# Nanobody mutations against VPS26

The target is VPS26, retromer complex component B, from Neognathae.

Target sequence: KDLARPGEFTQSQTFDFEFTHVEKPYESYTGQNVKLRYFLRATVSRRLNDVVKEMDIVVHTLSTYPELNSSIKMEVGIEDCLHIEFEYNKSKYHLKDVIVGKIYFLLVRIKIKHMEIDIIKRETTGTGPNVYHENDTIAKYEIMDGAPVRGESIPIRLFLAGYELTPTMRDINKKFSVRYYLNLVLIDEEERRYFKQQEVVLWRKGDIVRKSMSHQAAIASQRFEGTSSHTEAKTPSQPAENNGRQ

Starting nanobody, numbered sequentially along the chain: EVQLVESGGGVVQPGRSLRLSCAASGFTLSDNAIHWVRQAPGKGLEWIGYIIPFGETGYNPSLKSLVTISRDDSTNTLYLQMNSLRAEDTAIYYCAKAPANIAAPGYIDLLAYWGKGTLVTVSS

The predicted pose of the binder on its target:
Amino acid sequence: KDLARPGEFTQSQTFDFEFTHVEKPYESYTGQNVKLRYFLRATVSRRLNDVVKEMDIVVHTLSTYPELNSSIKMEVGIEDCLHIEFEYNKSKYHLKDVIVGKIYFLLVRIKIKHMEIDIIKRETTGTGPNVYHENDTIAKYEIMDGAPVRGESIPIRLFLAGYELTPTMRDINKKFSVRYYLNLVLIDEEERRYFKQQEVVLWRKGDIVRKSMSHQAAIASQRFEGTSSHTEAKTPSQPAENNGRQ
Amino acid sequence: EVQLVESGGGVVQPGRSLRLSCAASGFTLSDNAIHWVRQAPGKGLEWIGYIIPFGETGYNPSLKSLVTISRDDSTNTLYLQMNSLRAEDTAIYYCAKAPANIAAPGYIDLLAYWGKGTLVTVSS
Repeated sequence: KDLARPGEFTQSQTFDFEFTHVEKPYESYTGQNVKLRYFLRATVSRRLNDVVKEMDIVVHTLSTYPELNSSIKMEVGIEDCLHIEFEYNKSKYHLKDVIVGKIYFLLVRIKIKHMEIDIIKRETTGTGPNVYHENDTIAKYEIMDGAPVRGESIPIRLFLAGYELTPTMRDINKKFSVRYYLNLVLIDEEERRYFKQQEVVLWRKGDIVRKSMSHQAAIASQRFEGTSSHTEAKTPSQPAENNGRQ
Repeated sequence: EVQLVESGGGVVQPGRSLRLSCAASGFTLSDNAIHWVRQAPGKGLEWIGYIIPFGETGYNPSLKSLVTISRDDSTNTLYLQMNSLRAEDTAIYYCAKAPANIAAPGYIDLLAYWGKGTLVTVSS
């Protein structure tokens, strides 16, 4: 968007601008191999060199509680050695949620000396034959102190608050994904690792905790209040705005 | 149905490199721990290494400098890269998995699903 006609500036000027109905289909993201940025770019076109200034805008995707959020129940079985059932109470968690579950030992004929749940972030980039995965272990949560016995049940309470988590992002603009997994790991006395992974969906909770959507509308209206105004521009500013109340 | 099909074997000169493939069907490689194992003529099974769902690899210490395991999730294919081949590397090479994910050095006993193998002969 052009803010001023070509000419000479003799003093400081302020130009108002507004981008309405900006499409912001994805959350801002910075990862190991991928960045998804929203920014305003102001360009002052000059004969020799353009003057360019950018201001980054952080866009968050806010959600409410999902309508379908079933528990996840799983088994791990090794004939005549180990048989466990375990459960996570939901399949979808907000970023500050608590993962509640339990592990039930139906058969334990090997001595387990350690058991944990890992939170693993998998960033996937590329398409077709050139797909790359980057895995990052966000947390390791020890879930036992001492060897479990047949019939024992061990509770799980894993607090997500305090970790730097982002929402699950699937097939973003056909370029990348960010997916999260809970990985149950058992280590026996011979240092053998037995594990079972399970994908979970992470989402960013909005301020709305009631059936009314009035809080969501207020958050949306705030994302136009970030302001930067500057001189003559030759190249249109890229549309991207976030909550400007800060 | 779980199937594993090895390929890429053949006759190769000493000192050369060779890459073996293992095509998987009936399961997703990126969700499973997979092992490479070999058997030289007249000898027992020798564990080479594994790769697990999140990409960690583990190797037989005696082979660690000579081999690299990788996979291509888009084609559901596992690879074994072998370098500086010697006559003693002549063997049938297998990829294999257990019913549950196991990541342990030298652990062959619970591997239940095996391919048919691919023969590598290192010879002048």

All structures and binding outcomes here are computed predictions, with no affinity measurements behind them.

## N101H, I102L and A103S

What happens when three consecutive residues of the binder's CDR3 loop change?

Result: The candidate is predicted to bind far more weakly than the start, which remains the working design. Originally, Asn101 and Ala103 form backbone hydrogen bonds with the target strand at Phe195 and Arg193, while Ile102 rests against target Ile78 and Tyr194. The candidate cannot be placed reliably, so no single mutation can be blamed.

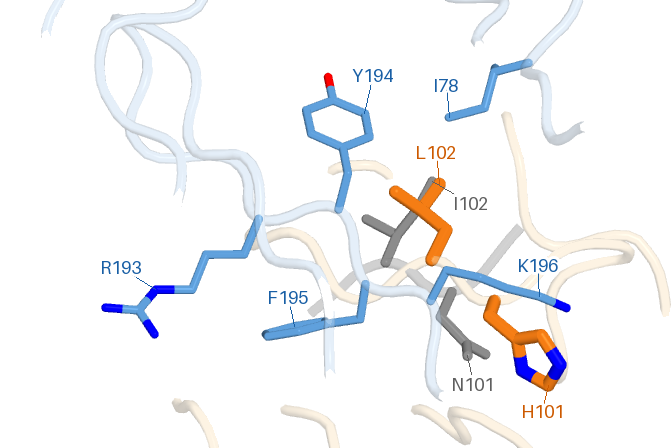
I102L and N101H near target Ile78, Tyr194 and Phe195, with old side chains gray, new ones orange and target residues blue. Here and below, any dashes link polar atoms that lie close in one sampled model; the text follows the consensus of the predictions, so the two can differ.

## F54Q and E56Q

How does CDR2 fare with two glutamines?

Result: It is predicted to bind much more weakly, and the working design stands. Binder Phe54 nestles among target Ile120, Arg122, Asn135, Tyr181, Asn183 and Gln197, and binder Glu56 forms a salt bridge with target Arg193. Glutamine offers neither ring nor charge, which may explain why no dependable bound arrangement emerges.

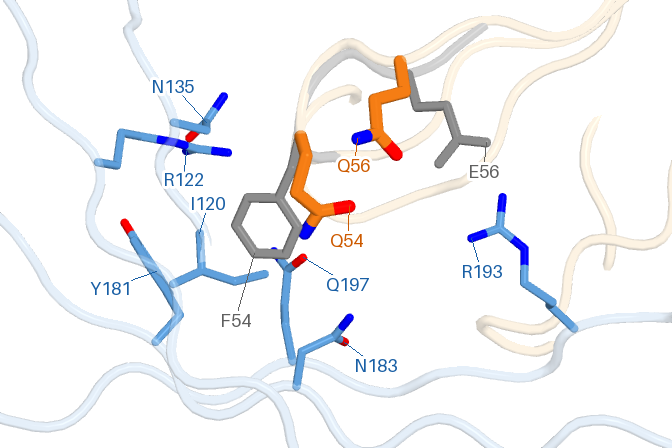
F54Q and E56Q, overlaid on the earlier pose, near target Ile120, Tyr181 and Arg193.

## G55D, A98G and I102V

What if CDR2 gains an acid while two CDR3 residues shrink?

Result: Predicted to bind more tightly, this candidate becomes the working design. Unlike glycine, Asp55 hydrogen-bonds to target Asn135. Val102 keeps isoleucine's contacts with target Ile78 and Tyr194, and position 98 has no lasting contact either way. Binder Ala33 also gains contact with target Phe195. The new hydrogen bond plausibly helps, though its effect is not isolated.

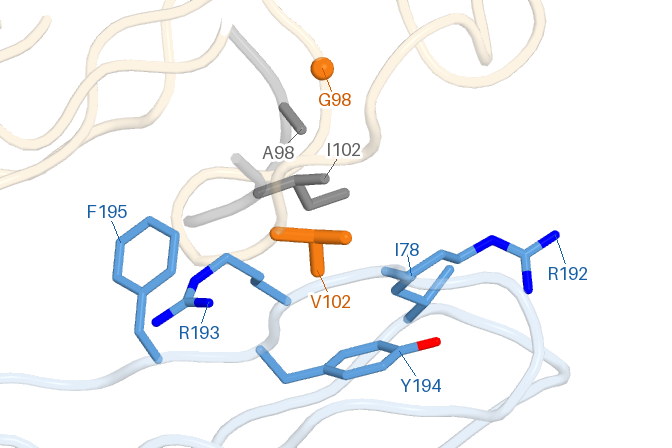
I102V and A98G, shown with target Ile78 and Tyr194.

## P105K and Y107G

What follows from replacing a proline and a tyrosine in CDR3?

Result: The candidate is predicted to bind more tightly, and both mutations carry forward. Lys105 gives up proline's contact with target Glu191, while Gly107 only grazes target Arg192, replacing a tyrosine that by now has no steady partner. The benefit may be indirect: binder Asp55 gains a salt bridge with target Arg122, binder Phe54 a backbone hydrogen bond to target Asn135, and binder Ala100 contact with target Ile78.

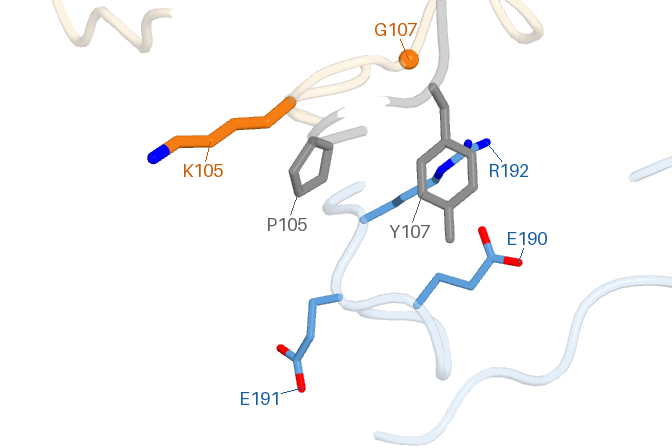
P105K and Y107G near target Glu190, Glu191 and Arg192.

## D55G and V102I

What if binder positions 55 and 102 return to their starting residues?

Result: This version is predicted to bind more weakly and is set aside. Ile102 reaches target Ile78 as well as Tyr194, where valine currently meets only the latter. Gly55, however, loses the salt bridge to target Arg122, which probably outweighs the extra packing.

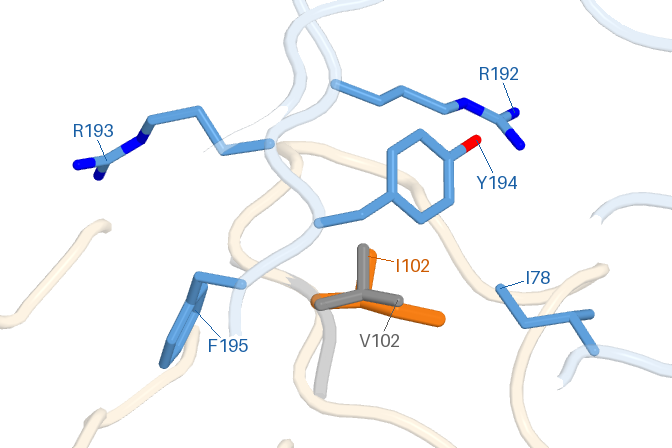
V102I beside target Ile78 and Tyr194.

## F54Y and G107T

How do hydroxyl groups suit these CDR2 and CDR3 positions?

Result: The candidate is predicted to bind far more weakly, so neither mutation is kept. Tyr54 hydrogen-bonds to target Gln197 but loses phenylalanine's contact with target Arg122, and binder Asp55 loses its salt bridge. Thr107 finds no steady partner where glycine skimmed target Arg192. Disruption around target Arg122 is a likely cause.

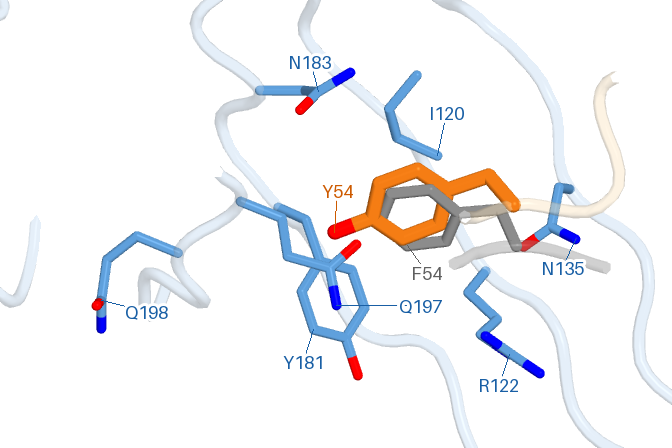
F54Y among target Ile120, Arg122, Tyr181 and Gln197.

## D31T, A103I and D109E

What comes of a threonine in CDR1 and two larger CDR3 side chains?

Result: The nanobody is predicted to bind more weakly, leaving the working design unchanged. Ile103 retains alanine's backbone bond to target Arg193 and adds contact with target Phe195. But Thr31 loses the hydrogen bond to target Gln197, and Glu109 loses the salt bridge to target Arg192, suggesting that length matters alongside charge at position 109.

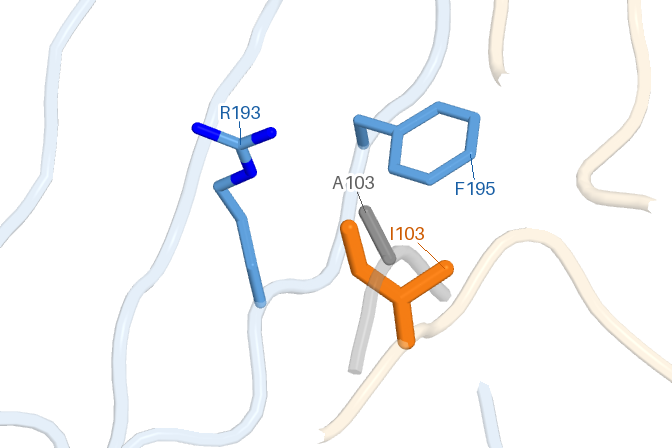
A103I next to target Arg193 and Phe195.

## V102Y and D109N

What if CDR3 gains a ring and gives up a charge?

Result: This candidate is predicted to bind more weakly and is dropped. Tyr102 lies against target Tyr194 as valine does, gaining no new partner. Neutral Asn109 cannot keep the salt bridge to target Arg192, and binder Leu110 also loses touch with that arginine, which may account for the decline.

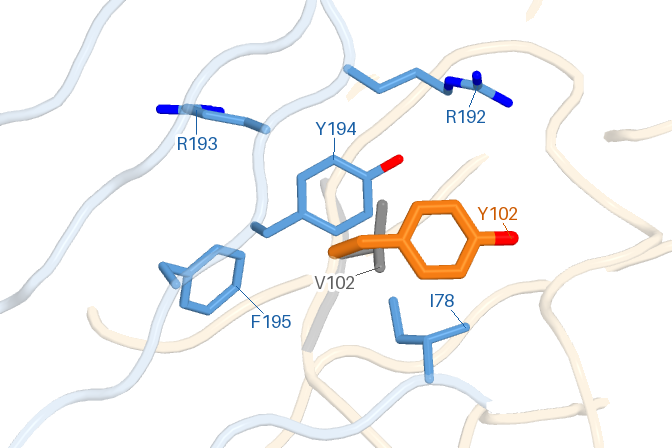
V102Y near target Ile78, Arg192 and Tyr194.

## A100L and N101D

How do a leucine and an aspartate fare side by side in CDR3?

Result: The candidate is predicted to bind much more weakly, and neither is retained. Leu100 extends alanine's contact with target Ile78 to Val76 and Tyr194, and Asp101 keeps the backbone bond to target Phe195. Binder Phe54 loses its backbone bond to target Asn135, but the contacts hardly explain so large a drop. Placing a charge against target Phe195 may be costly.

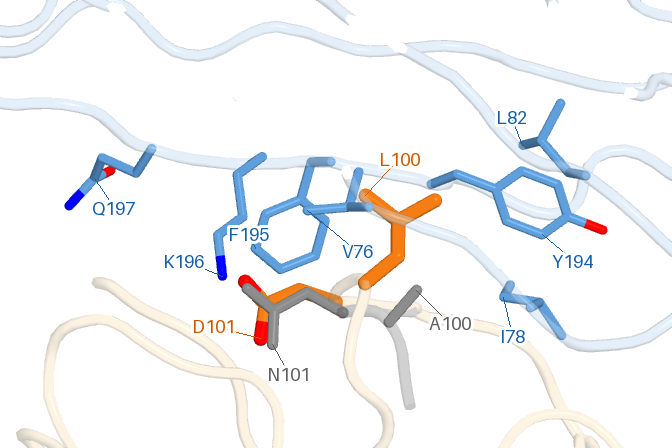
A100L and N101D with target Val76, Ile78, Tyr194 and Phe195.

## N101Y and A103D

What happens when CDR3's strand-pairing residues become tyrosine and aspartate?

Result: The nanobody is predicted to bind far more weakly, and the working design stays. Tyr101 pairs with the backbone of target Arg193 instead of Phe195, while Asp103 loses alanine's hold on Arg193. Binder Ala100, Val102 and Ala104 lose packing too, suggesting that the loop has slipped along the strand.

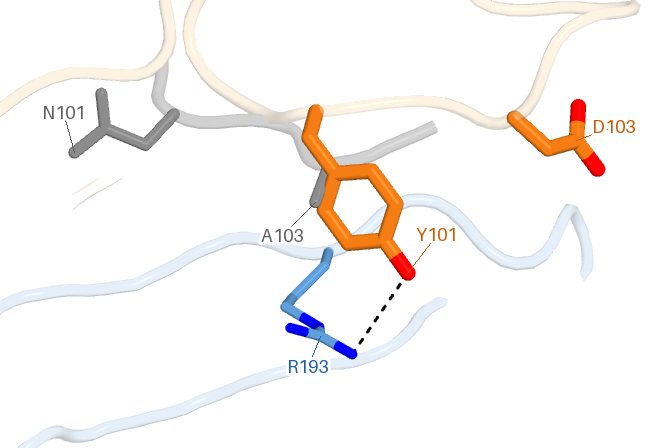
N101Y and A103D near target Arg193, with the old binder overlaid on the new pose.

## D55G, G58N and P99K

What does a CDR3 lysine do alongside two CDR2 mutations?

Result: Predicted to bind more weakly, this candidate is not adopted. Lys99 forms a salt bridge with target Glu79, whereas proline only brushes target Gly77 and Ile78. Position 58 makes no steady contact before or after. Gly55 again forfeits the bridge to target Arg122, a loss the new pairing apparently does not repay.

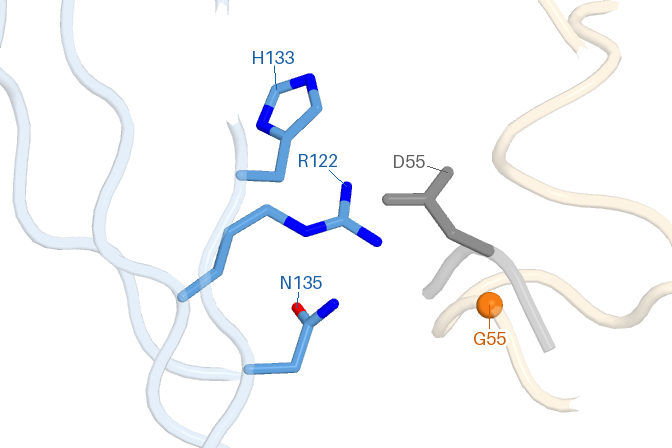
D55G near target Arg122, His133 and Asn135.

## S30Q and F54H

What about glutamine in CDR1 with histidine in CDR2?

Result: The candidate is predicted to bind much more weakly and is discarded. Gln30 hydrogen-bonds to target Arg122, whereas serine merely grazes target Gln197. His54 bonds to Gln197 but loses phenylalanine's contact with Arg122, and binder Asp55's salt bridge disappears. The resemblance to F54Y suggests that polar rings unsettle this site.

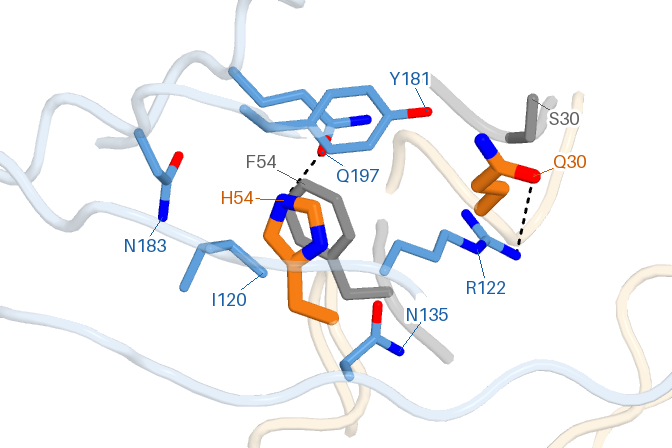
S30Q and F54H with target Ile120, Arg122, Tyr181 and Gln197.

## V102I and L110N

What if one nonpolar CDR3 residue grows while another turns polar?

Result: This version is predicted to bind far more weakly, so the working design holds. Ile102 again adds contact with target Ile78. Asn110 only brushes that residue and abandons leucine's packing against target Arg192 and Tyr194. That loss is the likelier cause, since V102I also appears in a candidate with a milder decline.

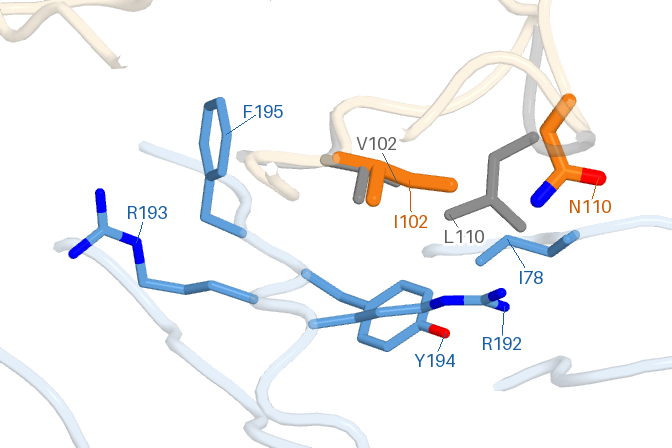
V102I and L110N near target Ile78, Arg192 and Tyr194.

## G98A and P99T

How does the binder respond to alanine and threonine early in CDR3?

Result: It is predicted to bind more tightly, and both mutations join the working design. Thr99 hydrogen-bonds to the backbone of target Gly77, which proline only skims, while position 98 still has no steady partner. Binder Ala100 gains contact with target Val76, and binder Asn101 bonds to target Gln197 as binder Asp31 loses its side-chain bond there. Threonine plausibly helps anchor the loop, though neither mutation is tested alone.

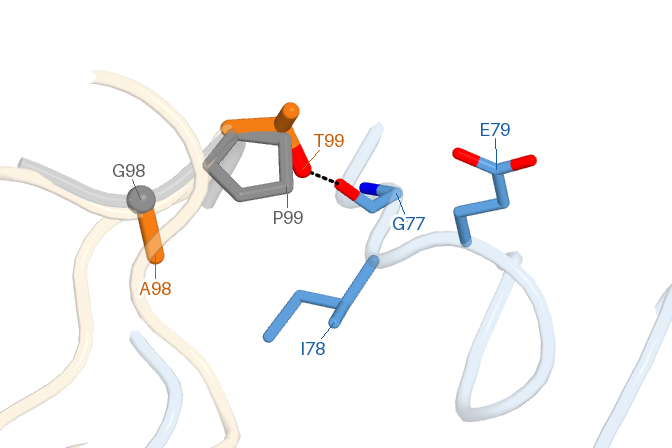
G98A and P99T beside target Gly77, Ile78 and Glu79.

## Which design ranks highest?

The candidate carrying G55D, P99T, I102V, P105K and Y107G is the best overall and is predicted to bind far more tightly than the start.

Final sequence: EVQLVESGGGVVQPGRSLRLSCAASGFTLSDNAIHWVRQAPGKGLEWIGYIIPFDETGYNPSLKSLVTISRDDSTNTLYLQMNSLRAEDTAIYYCAKATANVAAKGGIDLLAYWGKGTLVTVSS

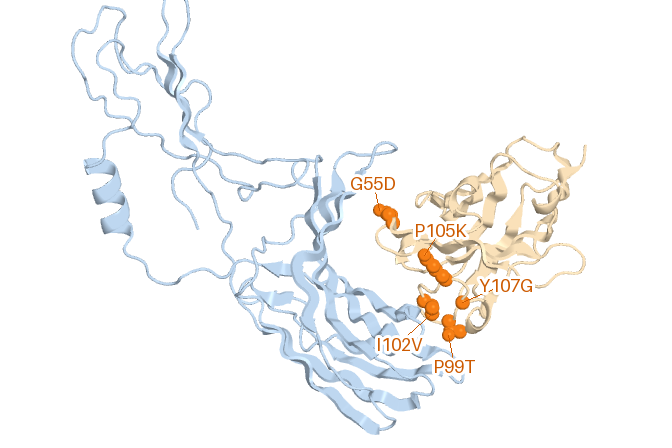
The final complex, with the target pale blue, the binder pale orange and side chains that differ from the start as orange spheres.

## What does VPS26 want from a binder?

In CDR2, the predictions favor phenylalanine at 54, lodged among target Ile120, Arg122 and Tyr181, followed by acids at 55 and 56 facing target Arg122 and Arg193.

In CDR3, they favor Asn101 and Ala103 pairing with the target backbone at Phe195 and Arg193, and small nonpolar residues at 100 and 102 covering target Val76, Ile78 and Tyr194. Binder Thr99 supplies a hydrogen bond to target Gly77, while binder Asp109 and Leu110 hold target Arg192 through charge and packing.

Because the mutations come in groups, these preferences are inferences. The predictions argue against polar replacements at binder positions 54 and 110, losing aspartate at 55 or 109, and bulky or charged residues at 101 and 103. New contacts seldom appear to compensate for disturbing these anchors.